# Reading a nanobody interface on a Brevibacterium beta-glucosidase

The target was a beta-glucosidase sequence from Brevibacterium aurantiacum, possibly just one domain of the enzyme. The site was a patch of helices and neighboring loops where acidic side chains sat among hydrophobic ones. The binder was a 114-residue nanobody (VHH). All the structures and binding effects here were computed, and none was measured.

Target sequence: MQVDGDEVHLPIDRYSTMGDALANPKSGPVLREQLESQSGAADELSGILPDGVPMETLLNSLPLGQMSMIAGDAFTPGMLDDTIELANSDQE

Starting nanobody: QVQLVESGGGLVQAEGSLRLSCLVSGDFSRYFSMGWYRQAPGKQREFVARIFNLGKTDYADSVRGRFTISKDNSKKTLYLQMGSLQPEDTAVYYCRLNDYETYWGQGTQVTVSS

Here is the predicted structure of the unmutated complex.
Amino acid sequence: MQVDGDEVHLPIDRYSTMGDALANPKSGPVLREQLESQSGAADELSGILPDGVPMETLLNSLPLGQMSMIAGDAFTPGMLDDTIELANSDQE
Amino acid sequence: QVQLVESGGGLVQAEGSLRLSCLVSGDFSRYFSMGWYRQAPGKQREFVARIFNLGKTDYADSVRGRFTISKDNSKKTLYLQMGSLQPEDTAVYYCRLNDYETYWGQGTQVTVSS
């Protein structure tokens, strides 16, 4: 593993969480803007939330791959693909 | 059924310009992102430019500052304005629409002569 103290080179993939994608400096702003502008996104995410689980826990524990299959318009398979591409694009 | 029709390719001299168009025959406003990819002979397809449905854009470093992606919702058309073209930009250019499903165009050839 090659990590120095000033940089983070961790890739985003389908096993990463929405929290990881939102924290990423390239994918985060795009996802945040989309979610904030999308009517009904909060309702769709609430609809998949298990009883007794805070939304923050869902966003920080469910893999993006699974999220893209169940979150409806809030997080589609295309958003997953673009999120991965965007987050990793300047890791060369 | 969605169909993508690319146009605007051709032969151009180095430092020249072209504008590629991708006309979408179906629903246009639902795609999370739209973009252009290219493939030169013997190379893997590579990302060129992407526009998100809310207007943010993303470009490959090799084209940043020279290419501009845009869309016109009323004409259901995605554009790529290519300026300062160089021979290394020679490739087949594909449009891509992305959301629940990914759709690709058939490609349009761009050839930049030295």

Residues are numbered sequentially along each chain, without an antibody numbering scheme. The target's helices presented Val30, Glu33 and Gln34 in one stretch and Gly78, Met79, Asp82, Glu85 and Leu86 in another, while Asp73, Thr76 and residues 89 to 92 lay in loops. Each candidate was built on, and compared with, the best design up to that point, which I call the working design.

## CDR3 and the stretch from Asp73 to Asp82

The first candidate, Tyr100Asn, was a predicted improvement on the starting nanobody. The CDR3 tyrosine had packed against the target's Asp73, Thr76 and Pro77 and hydrogen-bonded to Asp73, whereas asparagine only grazed Asp73 and Thr76. The binder also shifted: its Tyr59 and Arg64 reached the target's Gln91, while its Tyr37 and Arg96 let go of Glu85. The benefit may have come from that repositioning, since the local contacts had thinned. Asn100 was carried forward.

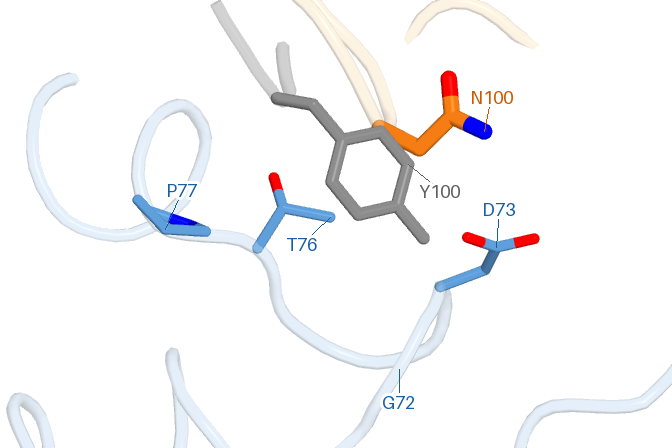
Tyr100Asn beside target Asp73, Thr76 and Pro77, with the old side chain in gray, the new one in orange and target residues in blue. The close-ups each come from a single predicted structure, whose polar contacts are dashed; the text counts only contacts that most of the models share.

Under Asn98Gln, the predicted interface became much weaker. The binder's Asn98 had lain against the target's Gly78, hydrogen-bonding to its backbone and to Asp82. Glutamine offers the same amide one carbon farther out, yet no reliable binding pose emerged. I would infer that those bonds needed the amide at just the right reach.

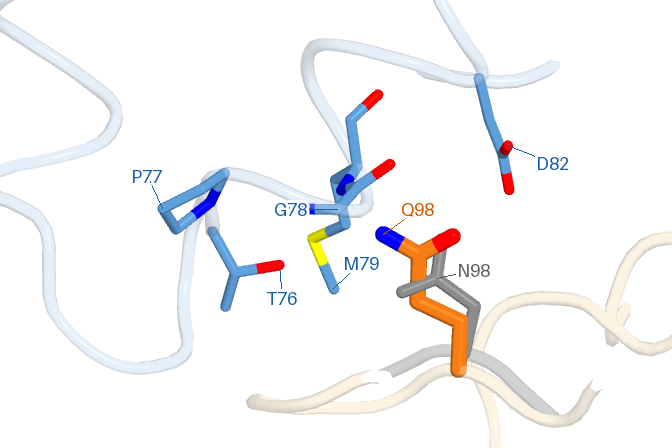
Asn98Gln overlaid on the earlier pose, near target Gly78, Met79 and Asp82.

The outcome of Asn100Leu was no real change in predicted binding. Leucine rested against the target's Asp73, where asparagine had only brushed Asp73 and Thr76. A hydrocarbon side chain has little to offer a carboxylate, which may be why closer contact earned nothing. The working design kept Asn100.

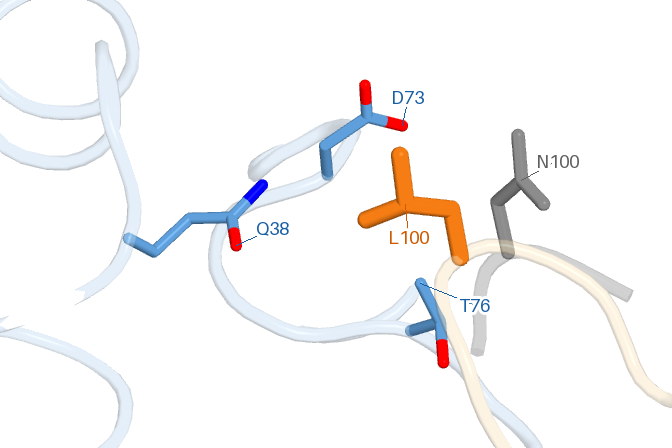
Asn100Leu with target Gln38, Asp73 and Thr76.

Once Asp99Gly was introduced, the nanobody became a tighter binder in the prediction. The CDR3 aspartate had made a backbone hydrogen bond to the target's Thr76, while glycine just skimmed Thr76 and Met79. The binder's Lys56 and Asp58 also lost their packing on Val30 and Leu86, respectively. These contacts did not explain the gain, though shedding a negative charge near an acidic surface, or freeing the loop backbone, might. Gly99 joined the working design.

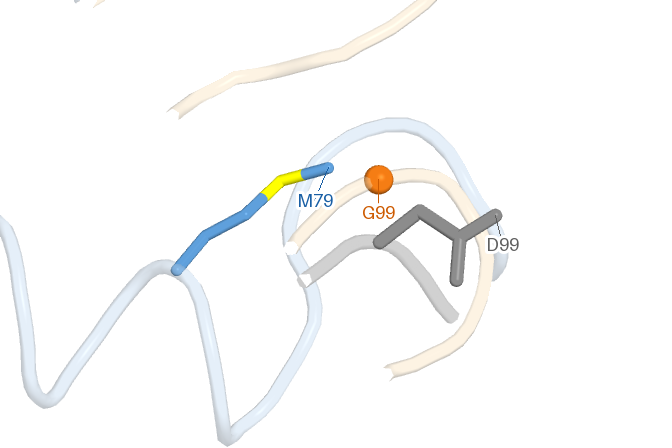
Asp99Gly next to target Met79.

Asn98Ala came out far behind the working design in predicted binding. Alanine cannot make the side-chain hydrogen bonds that asparagine made to the target's Gly78 and Asp82, and the complex could not be modelled with confidence. With both a longer and a shorter replacement faring badly, the position seemed to need asparagine's particular combination of length and polarity.

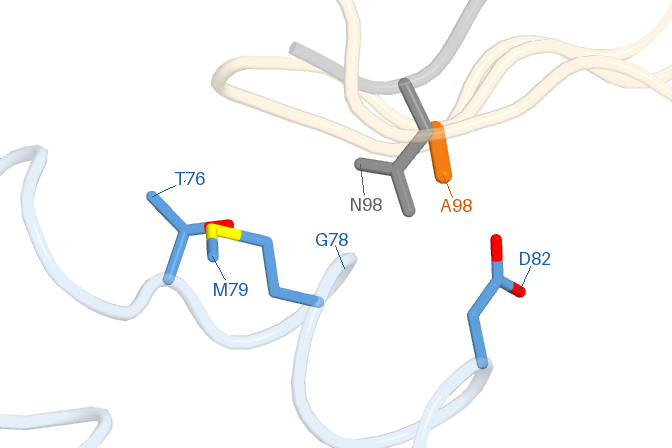
Asn98Ala among target Thr76, Gly78, Met79 and Asp82.

## CDR2 against the target's helices

Arg50Thr/Leu54Phe was a large predicted step back from the working design. The binder's Arg50 had packed against the target's Asp82 and Glu85 and formed salt bridges with both, while its Leu54 had rested on Pro29 and Glu33. The double mutant had no dependable pose. Threonine is too short and lacks the charge to replace those bridges, making it the natural suspect, but the bulkier Phe54 could not be cleared.

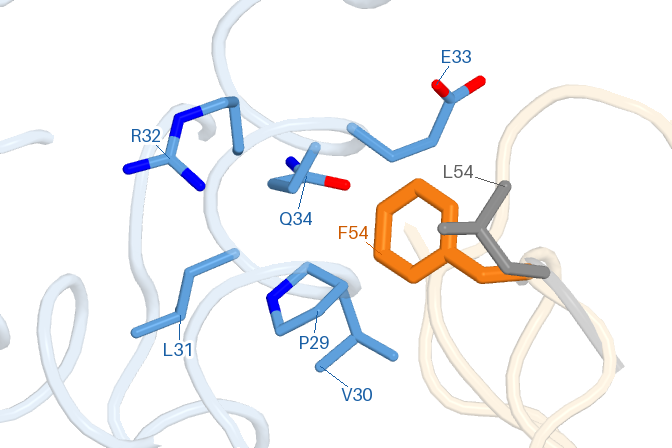
Leu54Phe, from the double mutant overlaid on the earlier pose, beside target Pro29, Val30, Glu33 and Gln34.

With Arg50Tyr, the modelled interface weakened sharply. Tyrosine is large and can donate a hydrogen bond, but it brings no positive charge to the target's Asp82 and Glu85, and no convincing pose was found. Here the arginine had been changed alone, so its loss was enough for a major setback. The working design stayed as it was.

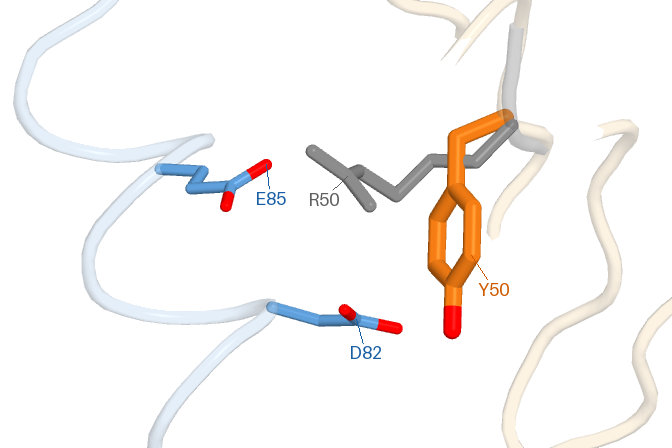
Arg50Tyr superimposed on the earlier pose, facing target Asp82 and Glu85.

The result of Lys56Gly/Gly99Asp was a heavy loss of predicted binding. The binder's Lys56 had lain against the target's Lys26 and Leu86, and glycine kept no steady contact there. The restored Asp99 touched Thr76 and Met79 as lightly as glycine had, and the binder's Asp58 lost a hydrogen bond to Gln91. The pair undid an earlier gain and made the binder more negative against an acidic site, so either mutation could have contributed.

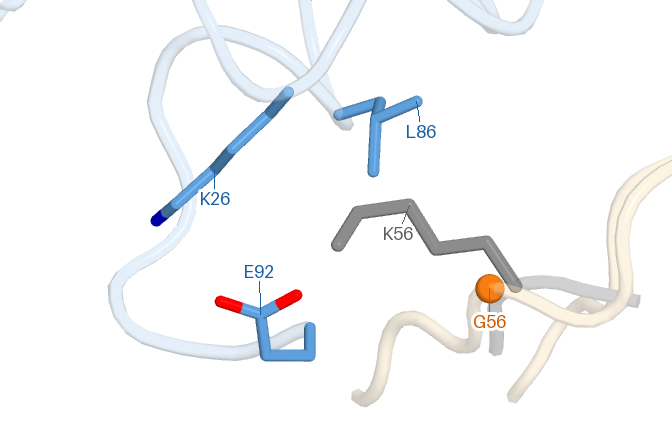
Lys56Gly with target Lys26, Leu86 and Glu92.

With Phe52His/Asn53Ser in place, the nanobody was expected to be a far weaker binder. Its Phe52 had sat against the target's Val30, Asp82 and Leu86, spanning both helical stretches. Its Asn53 had hydrogen-bonded to the Val30 backbone and leaned on Glu33. The candidate could not be placed reliably, and this result alone could not divide the blame between the two mutations.

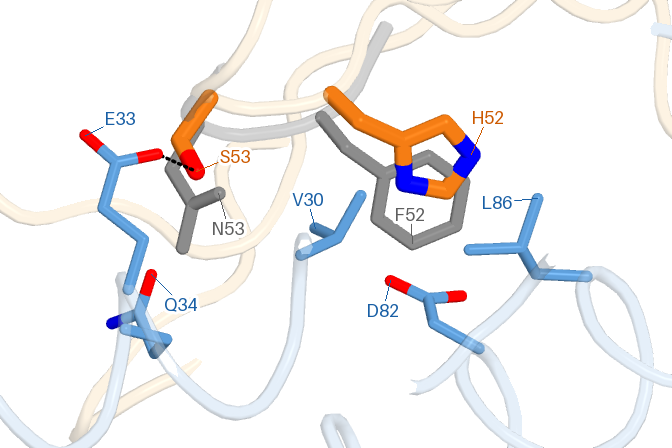
Phe52His/Asn53Ser near target Val30, Glu33, Gln34, Asp82 and Leu86.

Phe52His on its own finished far behind the working design in the prediction. Again there was no trustworthy pose, so the histidine was sufficient to account for the previous result, and the effect of Ser53 remained unknown. A smaller, more polar ring was probably a poor partner for the target's Val30 and Leu86. Phe52 stayed.

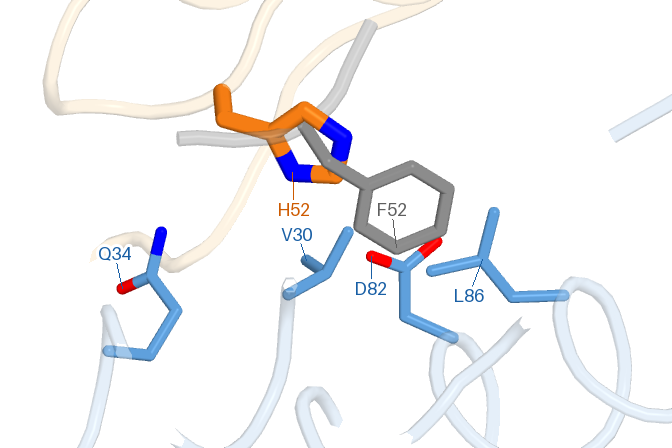
Phe52His with target Val30, Gln34, Asp82 and Leu86.

## Around the carboxylates of Asp73, Asp82 and Glu85

Asn100Asp was a steep predicted regression from the working design. The binder's Asn100 had by then settled against the target's Asp73, and swapping its amide for a carboxylate left the pose uncertain. The two side chains are almost the same shape, which points to charge repulsion. That also fit the way neutral leucine had been tolerated here.

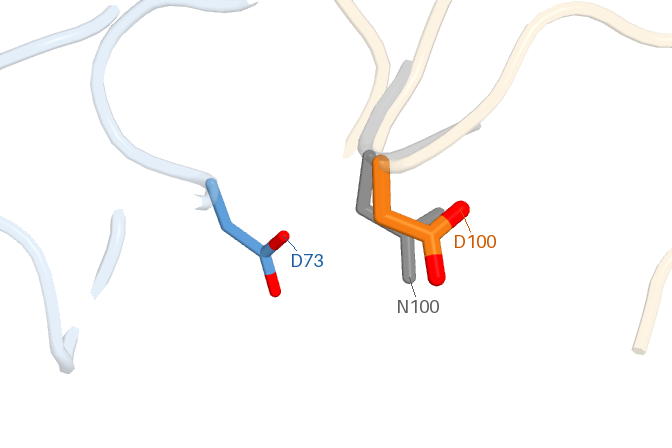
Asn100Asp overlaid on the earlier pose, next to target Asp73.

Under Asp58Thr/Arg96Gly, the interface was predicted to be much weaker. The binder's Asp58 had hydrogen-bonded to the target's Gln91 while sitting close to the like-charged Glu85, and threonine made only glancing contact with Leu86, Ser89 and Gln91. In CDR3, Gly96 lost arginine's salt bridge to Asp82 and had no lasting contact of its own. The binder's Arg50 also stopped packing on Glu85. The missing bridge was a plausible cause, although neither mutation was tried separately.

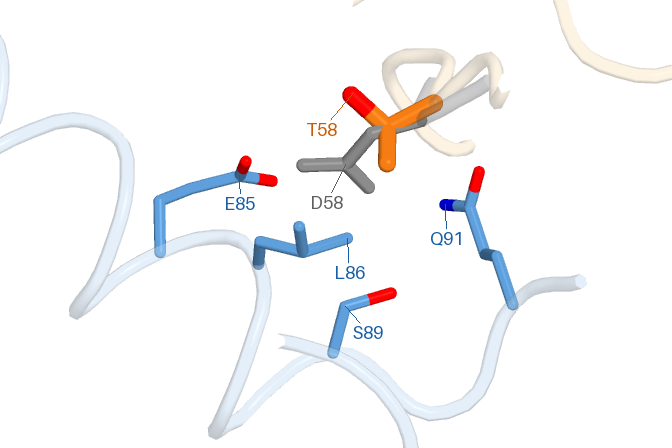
Asp58Thr beside target Glu85, Leu86, Ser89 and Gln91.

Arg50His led to a large loss in computed binding, with no credible pose. Histidine is shorter than arginine and mostly uncharged at neutral pH, so it probably could not maintain the salt bridges to the target's Asp82 and Glu85. The working design kept Arg50.

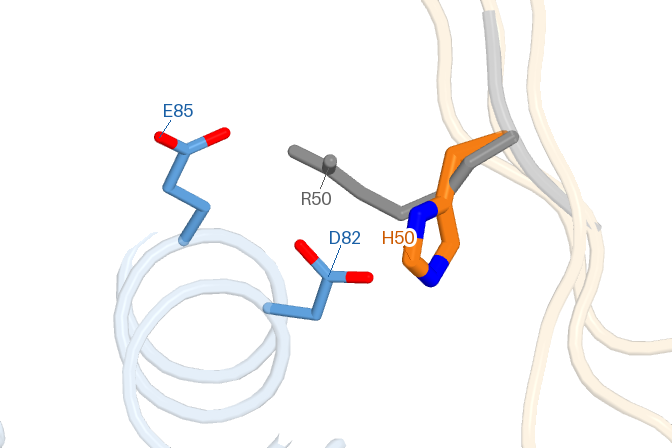
Arg50His superimposed on the earlier pose, with target Asp82 and Glu85.

## The CDR2 face from Glu33 across to Gln91

Once Phe52Trp was introduced, the nanobody became a weaker binder in the model. Tryptophan still covered the target's Val30, Asp82 and Leu86, but the binder's Arg50 lost its packing on Asp82 and Glu85, and its Lys56 came away from Leu86. New hydrogen bonds to the target's Gln34 and Thr76 did not make up the difference. The larger ring seemed to fit at its neighbors' expense.

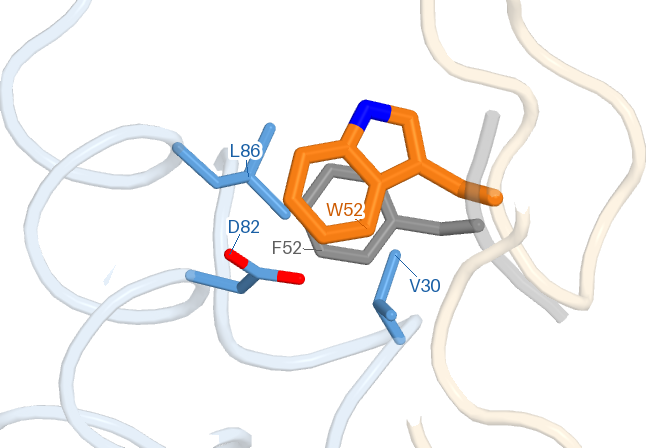
Phe52Trp against target Val30, Asp82 and Leu86.

Asn53Tyr came out ahead of the working design in predicted binding. Tyrosine gave up asparagine's hydrogen bond to the backbone of the target's Val30 but stayed against Glu33. Elsewhere, the binder's Lys56 regained Val30, its Asp58 regained Leu86 and its Arg64 hydrogen-bonded to Gln91, while Phe32 slipped off Asp82 and Leu54 off Pro29. A broader surface over Glu33, or the resettling around it, may have supplied the gain. Tyr53 was carried forward.

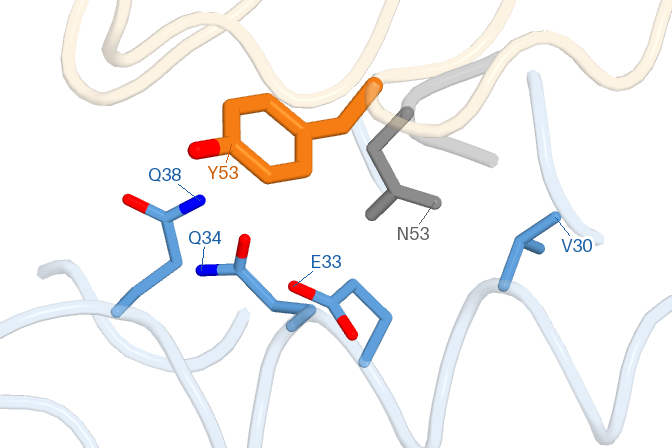
Asn53Tyr near target Val30, Glu33, Gln34 and Gln38.

Phe52Tyr marked a severe predicted decline from the working design. Adding just a hydroxyl to the ring that had contacted the target's Val30, Asp82 and Leu86 left no well-defined pose. Taken with histidine and tryptophan, this suggested a snug, largely nonpolar space that accepted extra bulk poorly and a more polar ring even less.

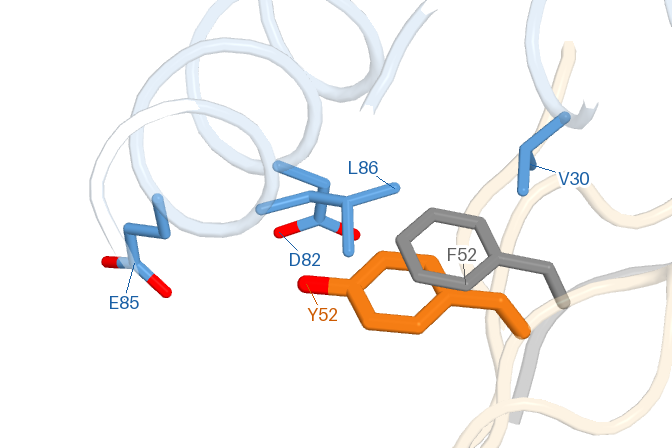
Phe52Tyr with target Val30, Asp82, Glu85 and Leu86.

With Arg50Phe, the computed interface became far weaker. A nonpolar ring cannot form arginine's salt bridges with the target's Asp82 and Glu85, and the binder again lacked a reliable placement. Like tyrosine and histidine, it suggested that bulk was no substitute for a long, positively charged side chain.

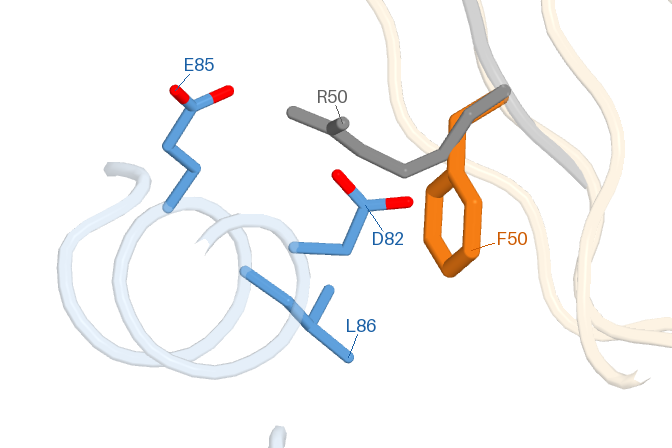
Arg50Phe overlaid on the earlier pose, near target Asp82, Glu85 and Leu86.

The outcome of Asp58Leu/Asn100Lys was a gain in predicted binding. The binder's Asp58 had packed on the target's Leu86 and hydrogen-bonded to Gln91, and leucine instead packed on Glu85 and Gln91. Lys100 stayed against Asp73 and replaced asparagine's hydrogen bond with a salt bridge. The binder's Arg64 traded its hydrogen bond to Gln91 for a salt bridge to Asp90, while Arg50 lost its packing on Glu85. Both mutations made electrostatic sense on this acidic surface, but neither could be credited individually. Both were kept.

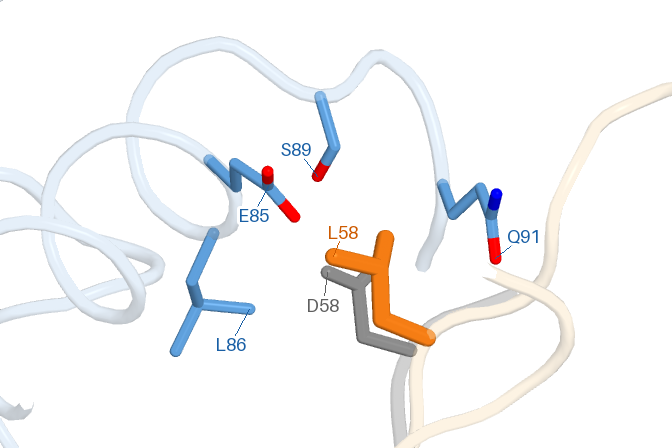
Asp58Leu among target Glu85, Leu86, Ser89 and Gln91.

## The interface as a whole

That last candidate was the best overall. It differed from the start by Asn53Tyr/Asp58Leu/Asp99Gly/Tyr100Lys, and it was predicted to bind far better, with a confidently modelled interface.

Final nanobody: QVQLVESGGGLVQAEGSLRLSCLVSGDFSRYFSMGWYRQAPGKQREFVARIFYLGKTLYADSVRGRFTISKDNSKKTLYLQMGSLQPEDTAVYYCRLNGKETYWGQGTQVTVSS

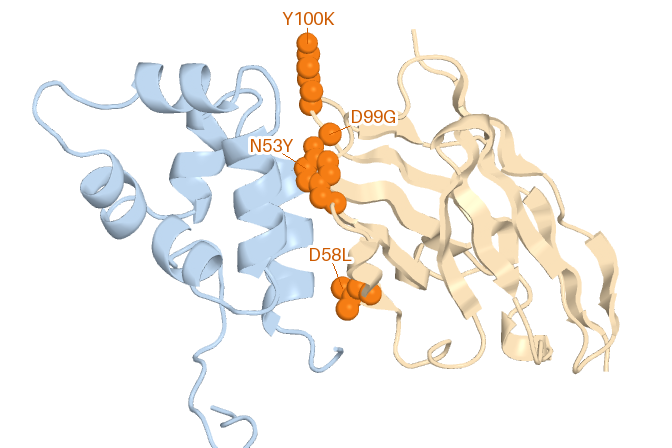
The whole final complex, with the target in pale blue, the binder in pale orange and the side chains that differ from the start as orange spheres.

The predictions favored a binder built around the target's Asp82. The binder's Arg50 bridged it and Glu85, Arg96 added another salt bridge, and Ser33 and Asn98 supplied hydrogen bonds. Next to that polar network, Phe52 covered the target's Val30 and Leu86, and Phe32 packed on Val30, Leu31, Gln34 and Met79. The clearest preferences were for arginine at 50, phenylalanine at 52 and asparagine at 98, where every replacement tried lowered predicted binding. Arg96 and Lys56 also looked worth keeping, though each was removed only as part of a pair.

Around that core, the predictions favored tyrosine at 53 against the target's Glu33, glycine at 99, and leucine at 58 together with lysine at 100 facing Asp73. They argued against adding negative charge near the target's carboxylates, stripping away the positive side chains that paired with them, enlarging or polarizing the ring at 52, and changing the reach of the amide at 98.